# Antibody edits against a SmpA/OmlA domain lipoprotein

The target is a lipoprotein SmpA/OmlA domain-containing protein from Alphaproteobacteria: MTAIRHRRPMFAALALAASLALAGCLHEDSKAEIVKKAEQATTKAELRAALGEPKTLNKVGPLEEWVYEASDGVVRFPILGDRVGPVVTGEKTKN

The starting antibody Fv, numbered sequentially along each chain: VH: EVQLVQSGAEVKKPGSSVKVSCKASGGSFRLDLSSWVRQAPGQGLEWMGVIVPYLGMIDYAQKFQGRVTITADESTSTAYMELSSLRSEDTAVYYCARWYLDENGKEYNYWGQGTLVTVSS VL: NFMLTQPHSVSESPGKTVTISCTRSSGSIGDYDVQWYQQRPGSAPTTVIYRNDKRPSGVPDRFSGSIDSSSNSASLTISGLKTEDEADYYCQSYDSSVSVVVFGGGTKLTVL

Predicted starting complex, target first:
């Protein structure tokens, strides 16, 4: 007449492993690393999947410019409609 | 104070082509786009396409795909729109509209004065 | 594809306020920027609002733009109406999924 209930401990281990994986490396990518990560992206969704949200999103008419900060500068992705155009790299504001 | 000056009015026969130019003067901008819009008599505005010259990116409205060609000459700050296989319903005022972004992220949009193209048999 | 629907005409007296609506038929108005253009008879259009609510240099602050997600619409509001505001007004937006620029049908504003 006594019900005994035991906790399932395996979720704690999986949650910890998932948390460590999501914490990842707190690394600021270089321009070259950003370009490499995004080299297969041709749409907004693919670019967002590769790099996450941009630090800055500029718009001019139908053109968007997604700007990512790098350790050694900035990387800009022009987007017309849903099509990602040729990447443009620039320098940071320091010397 | 960018000014956009378009080429003069044209009268064309059905089946021919027309090429309209749009020259920009003044200004220096980080981004520069040229868009083309037409307006038939008594009608609204209709988008035709856009070019981003220094990126080699071009997009055309589906309605005009295959009949419109948009080009640009960076050395003269001039954009061009060519429409082929003209019909009477292509009679319209053709506008260029230019979009600019300066180094500070401020956006500018300017329109040309328009070019009347009349297609008549 | 989507449509932008505007009233065919609106009118109001000098000194009063008018609002011109622009309703998007599909997709969210909030996902794509809205521009507004003024076109006086015989003239090229000029931009009076870009990015939903921003004014270009030289456009008086009595012109304002807004969006309303609940009605899926944009609005151009002109306060302190002047006779020179009599013009056609067009809204315009985008659909990035198909690289489409779409104009509304236009609204004739009469200032009586």
């Amino acid at each position: 007449m006594t019900a005994i209930r035991h906790r399932r401990p395996m979720f704690a281990a999986l949650a910890l492993a998932a948390s460590l994986a999501l914490a990842g490396c707190l690394h600021e990518d270089s321009k070259a690393e950003i370009v490499k990560k995004a080299e297969q992206a041709t749409t907004k969704a693919e670019l967002r999947a590769a790099l996450g949200e941009p630090k800055t999103l500029n718009k001019v008419g139908p053109l968007e410019e997604w700007v990512y900060e790098a350790s050694d500068g900035v990387v800009r992705f022009p987007i017309l409609g849903d099509r990602v155009g040729p990447v443009v790299t620039g320098e940071k504001t320091k010397n | 104070e960018v000014q956009l000056v378009q080429s003069g009015a044209e009268v064309k026969k059905p089946g021919s082509s027309v090429k309209v130019s749009c020259k920009a003067s003044g200004g220096s901008f980080r981004l520069d786009l040229s868009s083309w819009v037409r307006q038939a008599p008594g009608q609204g505005l209709e988008w035709m396409g856009v070019i981003v010259p220094y990126l080699g990116m071009i997009d055309y409205a589906q309605k005009f795909q295959g009949r419109v060609t948009i080009t640009a000459d960076e050395s003269t700050s001039t954009a061009y729109m060519e429409l082929s296989s003209l019909r009477s319903e292509d009679t319209a005022v053709y506008y260029c509209a230019r979009w600019y972004l300066d180094e500070n992220g401020k956006e500018y949009n300017y329109w040309g004065q328009g070019t009347l193209v009349t297609v008549s048999s | 594809n989507f449509m932008l629907t505007q009233p065919h005409s609106v009118s109001e007296s000098p000194g009063k306020t008018v609002t011109i609506s622009c309703t998007r038929s599909s997709g969210s108005i909030g996902d794509y920027d809205v521009q507004w253009y003024q076109q006086r008879p015989g003239s090229a259009p000029t931009t009076v609002i870009y990015r939903n609510d921003k004014r270009p240099s030289g456009v008086p602050d009595r012109f304002s733009g807004s969006i309303d997600s609940s009605s899926n619409s944009a609005s151009l509001t002109i306060s302190g109406l002047k006779t020179e505001d009599e013009a056609d007004y067009y809204c315009q937006s985008y659909d990035s999924s198909v690289s489409v620029v779409v104009f509304g049908g236009g609204t004739k504003l009469t200032v009586l």

All structures here are modeled, so every effect on binding is a prediction, not a measurement.

## Heavy-chain L101->I

Q: Heavy-chain L101 in CDR-H3 rests against target V60. What happens when it becomes isoleucine?

A: The edit is predicted to be harmful, so the start remains the working design. Isoleucine still meets V60, and light-chain S96 gains a hydrogen bond to target K44. These contacts do not explain the decline.

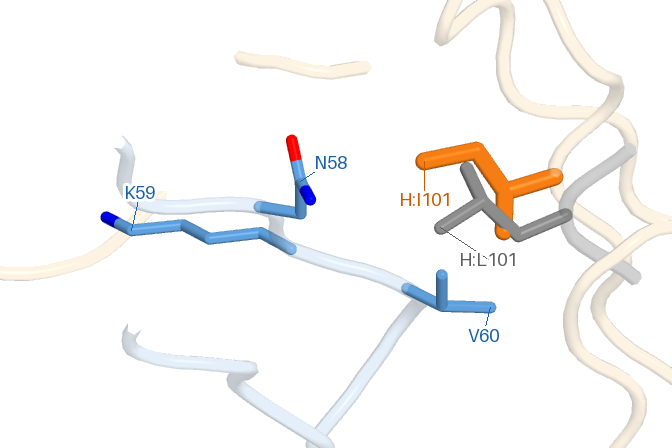
Heavy-chain L101->I near target N58, K59 and V60, with the old side chain gray, the new one orange and target residues blue. Throughout, dashed lines are the polar contacts of just the one model drawn; the text goes by what most predictions agree on, which may be fewer bonds.

## Heavy-chain M57->N

Q: Heavy-chain M57 in CDR-H2 lies across target P78, L80, G85 and P86. How does asparagine compare?

A: It is predicted to be very harmful, and methionine stays. Asparagine only grazes target R83, while heavy-chain V50 loses target L80 and light-chain S96 loses its backbone hydrogen bond with target D82. A short polar side chain probably cannot cover this nonpolar patch.

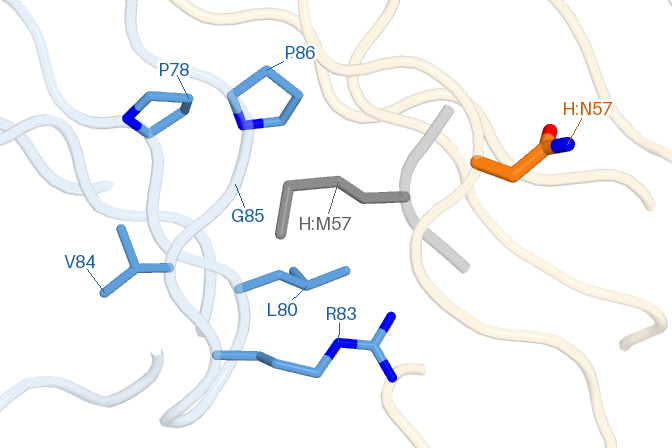
Heavy-chain M57->N with target P78, L80, R83 and P86.

## Heavy-chain L33->I

Q: In CDR-H1, heavy-chain L33 touches target P62 and L63. What does isoleucine do here?

A: The swap is predicted to be harmless but brings no clear gain, so it is not kept. Isoleucine holds the same neighbors and adds target V60, which apparently matters little in this setting.

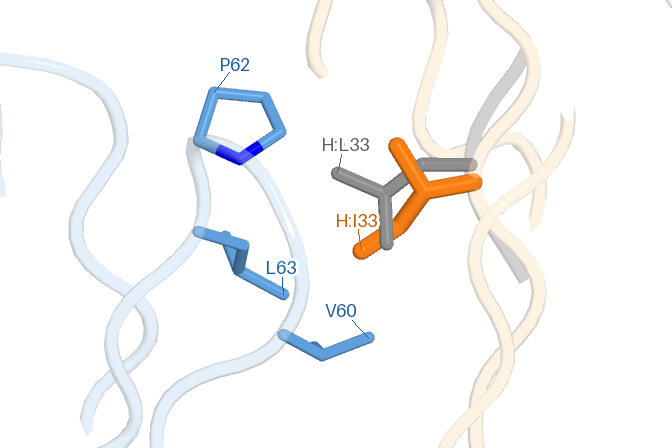
Heavy-chain L33->I beside target V60, P62 and L63.

## Heavy-chain W99->V/E107->P

Q: In CDR-H3, heavy-chain W99 brushes target V60 and G61, and heavy-chain E107 leans on V60. How do valine and proline fare in their places?

A: Together they are predicted to be harmful and are dropped. Valine contacts V60 and light-chain Y32 reaches target K59, but proline has no lasting partner and heavy-chain V50 loses target L80. Either lost aromatic bulk or a constrained backbone could be responsible.

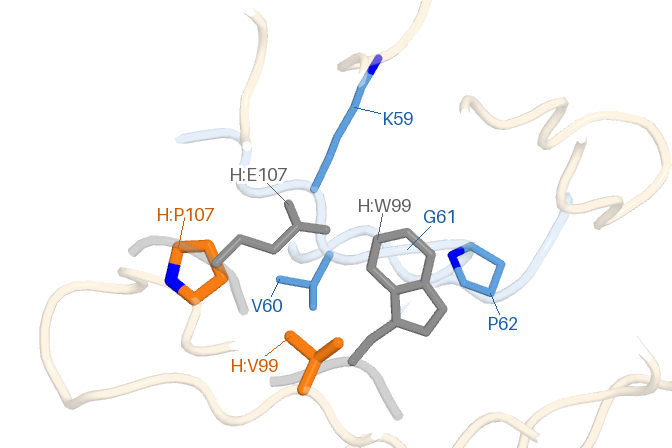
Heavy-chain W99->V/E107->P near target K59 through P62.

## Light-chain R51->E/S99->W

Q: Light-chain R51 in CDR-L2 hydrogen-bonds to the backbone of target K59, and light-chain S99 in CDR-L3 skims target L80 and G81. What follows from glutamate and tryptophan, respectively?

A: A harmful effect is predicted, and neither is kept. Glutamate, unable to donate that bond, hardly meets K59, while tryptophan lies against target L80 and R83. The antibody shifts, losing hydrogen bonds to target D82 and R83. Either edit may contribute.

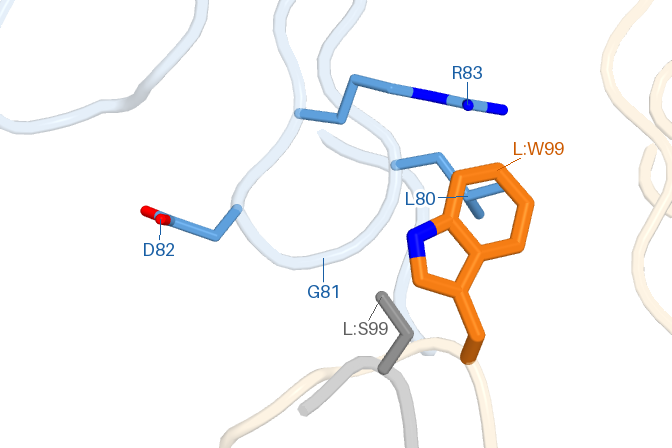
Light-chain S99->W beside target L80 through R83.

## Heavy-chain L31->F

Q: Heavy-chain L31 in CDR-H1 contacts target L63. What is the effect of phenylalanine?

A: The mutant is about level with the working design, so the edit is predicted to be harmless but is not adopted. The ring spans target V60, L63 and E65. Gains may be offset by losses, as heavy-chain V52 leaves L63 and the backbone bond to target D82 disappears.

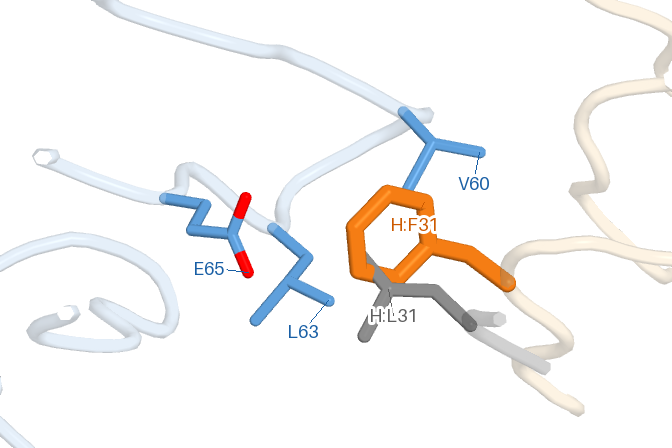
Heavy-chain L31->F with target V60, L63 and E65.

## Heavy-chain M57->E

Q: What if glutamate replaces heavy-chain M57 over target P78, L80, G85 and P86?

A: This is predicted to be harmful, and methionine remains. Glutamate retains only L80, and the hydrogen bonds to target D82 and R83 are lost. Its charge likely suits the nonpolar surface poorly.

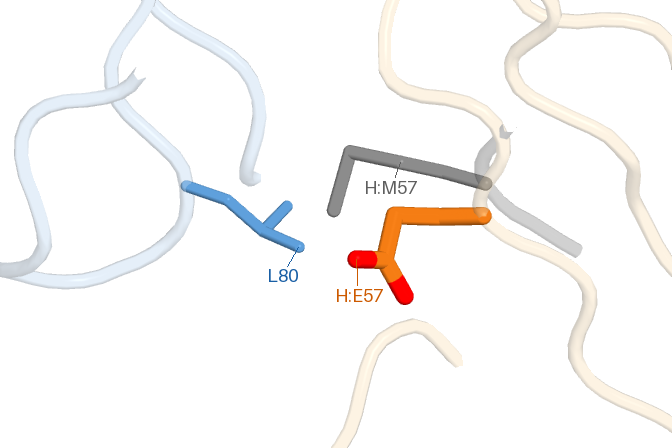
Heavy-chain M57->E near target L80, with the old binder laid onto the new pose.

## Heavy-chain E107->L

Q: Heavy-chain E107 sits against target V60. How does a leucine mutant fare?

A: Leucine is predicted to be harmless, with no clear benefit, and the working design is unchanged. It keeps the V60 contact, while light-chain D31 gains a backbone hydrogen bond to target K59 and light-chain V101 meets target P62. A negative charge seems unnecessary here.

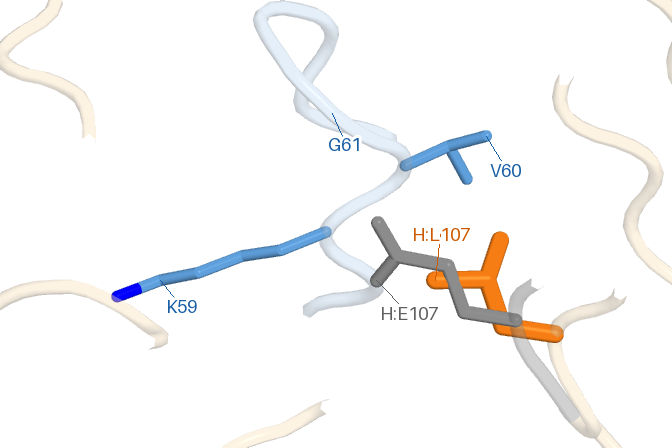
Heavy-chain E107->L beside target K59, V60 and G61.

## Heavy-chain M57->F/light-chain S96->W

Q: Heavy-chain M57 covers the patch around target P78. Light-chain S96 in CDR-L3 touches target G81 and bonds backbone to backbone with target D82. How do phenylalanine and tryptophan compare?

A: The pair is predicted to be very harmful and is discarded. Phenylalanine keeps target P78, G85 and P86 but not L80, while tryptophan meets target L80 and R83. The antibody repositions and the bonds to D82 and R83 vanish. Crowding is plausible, though neither edit is isolated.

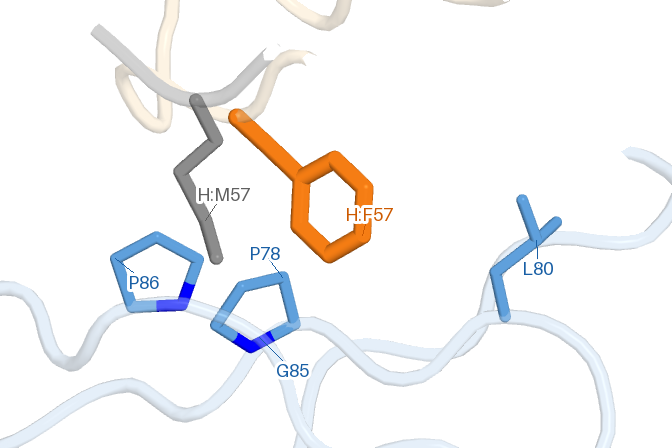
Heavy-chain M57->F with target P78, L80, G85 and P86, the old binder overlaid on the new pose.

## Heavy-chain L33->G

Q: What happens when heavy-chain L33, next to target P62 and L63, becomes glycine?

A: The change is predicted to be harmful, so leucine stays. Glycine makes no persistent contact, although heavy-chain W99 now reaches P62. Removing the side chain probably leaves a gap against these nonpolar residues and may loosen the loop.

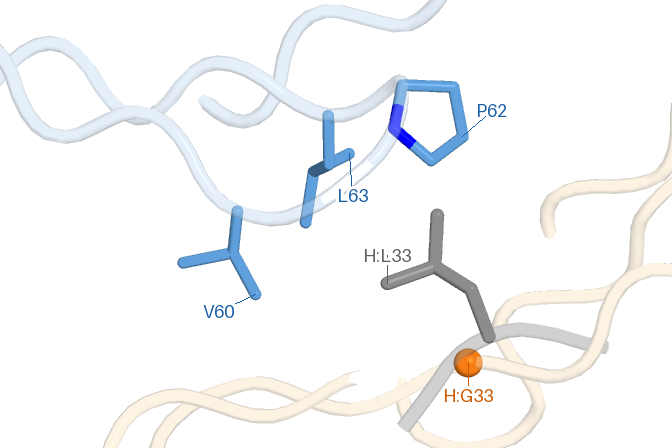
Heavy-chain L33->G near target V60, P62 and L63.

## Heavy-chain M57->E/light-chain Y94->R

Q: Heavy-chain M57 spans the target P78 patch, and light-chain Y94 in CDR-L3 lies on target G61 and P62. What do glutamate and arginine do together?

A: This combination is predicted to be harmful and is set aside. Glutamate forms a salt bridge with target R83 but leaves the patch. Arginine keeps P62 and sits near the similarly charged target K44. The salt bridge apparently cannot make up for lost nonpolar contact and possible repulsion.

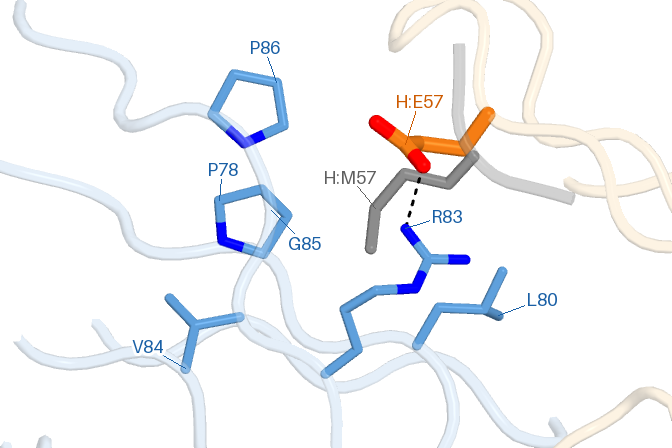
Heavy-chain M57->E with target P78, L80, R83 and P86.

## Heavy-chain L31->D/L55->Y

Q: Heavy-chain L31 touches target L63, and heavy-chain L55 in CDR-H2 rests on target P78 and P86. How does a mutant with aspartate and tyrosine compare?

A: The pair is predicted to be helpful, and this mutant becomes the working design. Aspartate has no stable partner. Tyrosine lies against target E65, P78 and V88 and hydrogen-bonds to E65. Its ring and hydroxyl plausibly suit this partly polar surface, though this mutant cannot separate the two edits.

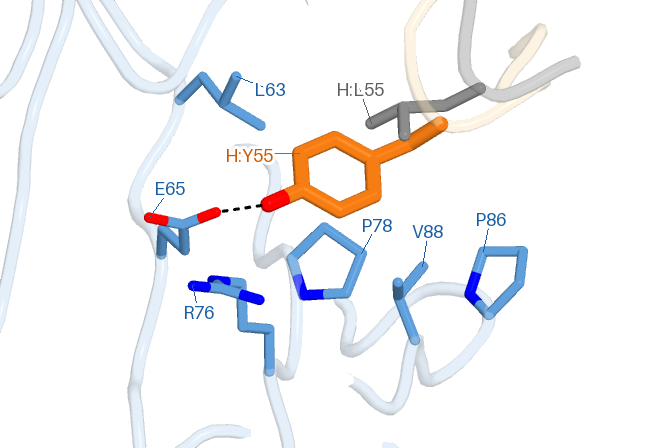
Heavy-chain L55->Y near target E65, P78, P86 and V88, with the old binder laid onto the new pose.

## Heavy-chain V52->F

Q: Heavy-chain V52 in CDR-H2 contacts target L63. What does phenylalanine change?

A: A harmful effect is predicted, and valine is retained. The ring reaches target P62, L63 and L80, but the antibody moves on the target. It may be too bulky for the space despite its added contacts.

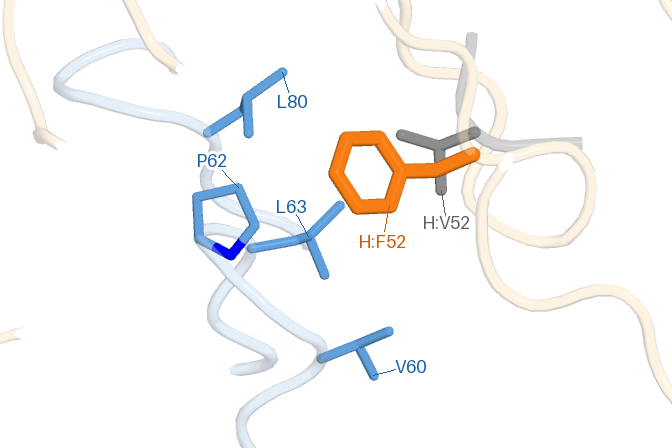
Heavy-chain V52->F among target V60, P62, L63 and L80.

## Heavy-chain L33->I with D31 and Y55 present

Q: In the current working design, heavy-chain L33 touches only target P62. How does isoleucine fare now?

A: Here it is predicted to be helpful and is carried forward. Isoleucine meets target V60, P62 and L63, the antibody settles differently, and heavy-chain V52 gains target L80. The same edit was neutral earlier, when leucine already reached L63, so its value seems to depend on its neighbors.

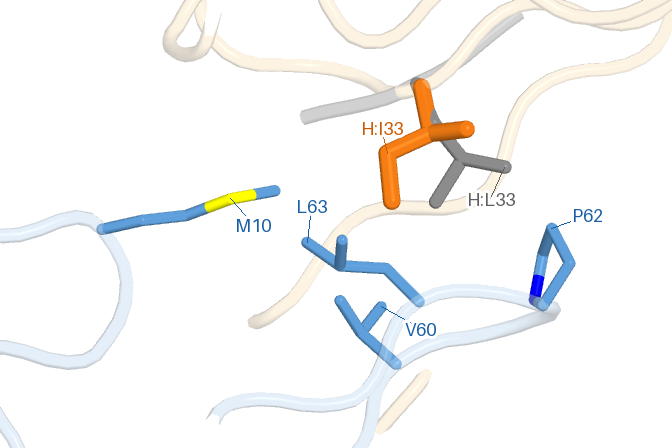
Heavy-chain L33->I beside target V60, P62 and L63, the old binder overlaid on the new pose.

## Heavy-chain D31->L

Q: Heavy-chain D31 has no lasting contact with the target. What follows from returning it to leucine?

A: The return is predicted to be helpful and is kept. Leucine only brushes target V60, L63 and E65. Heavy-chain R30 regains its salt bridge with E65, though it also nears the positive target R76, and heavy-chain Y54 meets target V88. Removing a negative charge near E65 may favor that bridge.

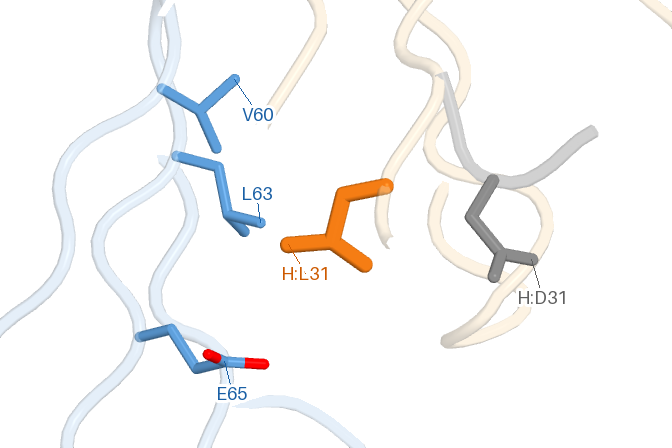
Heavy-chain D31->L near target V60, L63 and E65, with the old binder laid onto the new pose.

## The final design and what the target wants

The best design differs from the start by heavy-chain L33->I/L55->Y and is predicted to be far better, with a confidently modeled interface: VH: EVQLVQSGAEVKKPGSSVKVSCKASGGSFRLDISSWVRQAPGQGLEWMGVIVPYYGMIDYAQKFQGRVTITADESTSTAYMELSSLRSEDTAVYYCARWYLDENGKEYNYWGQGTLVTVSS VL: NFMLTQPHSVSESPGKTVTISCTRSSGSIGDYDVQWYQQRPGSAPTTVIYRNDKRPSGVPDRFSGSIDSSSNSASLTISGLKTEDEADYYCQSYDSSVSVVVFGGGTKLTVL

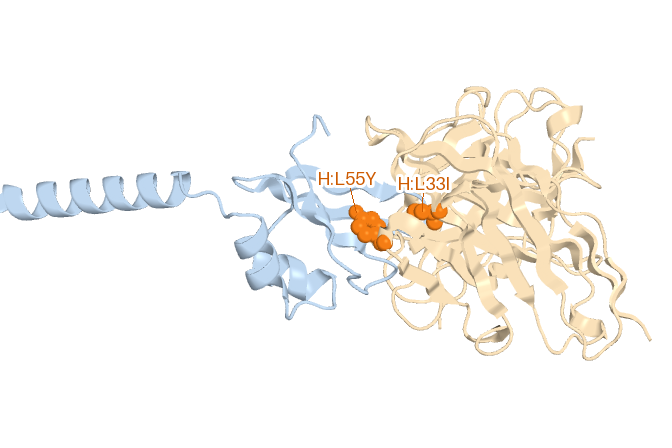
The final complex, with the target pale blue, the binder pale orange and side chains that differ from the start as orange spheres.

The predictions favor well-fitted nonpolar cover over two target patches. Across target P78, L80, G85 and P86, they prefer flexible methionine at heavy-chain 57, with tyrosine at heavy-chain 55 extending to target V88 and hydrogen-bonding to target E65. Around target V60 through L63, they prefer isoleucine at heavy-chain 33 alongside that tyrosine, compact valine at heavy-chain 52 and leucine at heavy-chain 101. Heavy-chain 31 accepts leucine or phenylalanine, and heavy-chain 107 accepts glutamate or leucine.

The favored model also keeps polar links from heavy-chain R30 to target E65, from the heavy-chain I58 backbone to target R83, and from light-chain R51 and Y94 to the backbone of target K59 and G61, though none is tested alone.

The predictions argue against asparagine or glutamate at heavy-chain 57, glycine at heavy-chain 33, aspartate at heavy-chain 31 and a bulky ring at heavy-chain 52. Tryptophan at light-chain 96 or 99 also looks unfavorable, but only paired edits support that.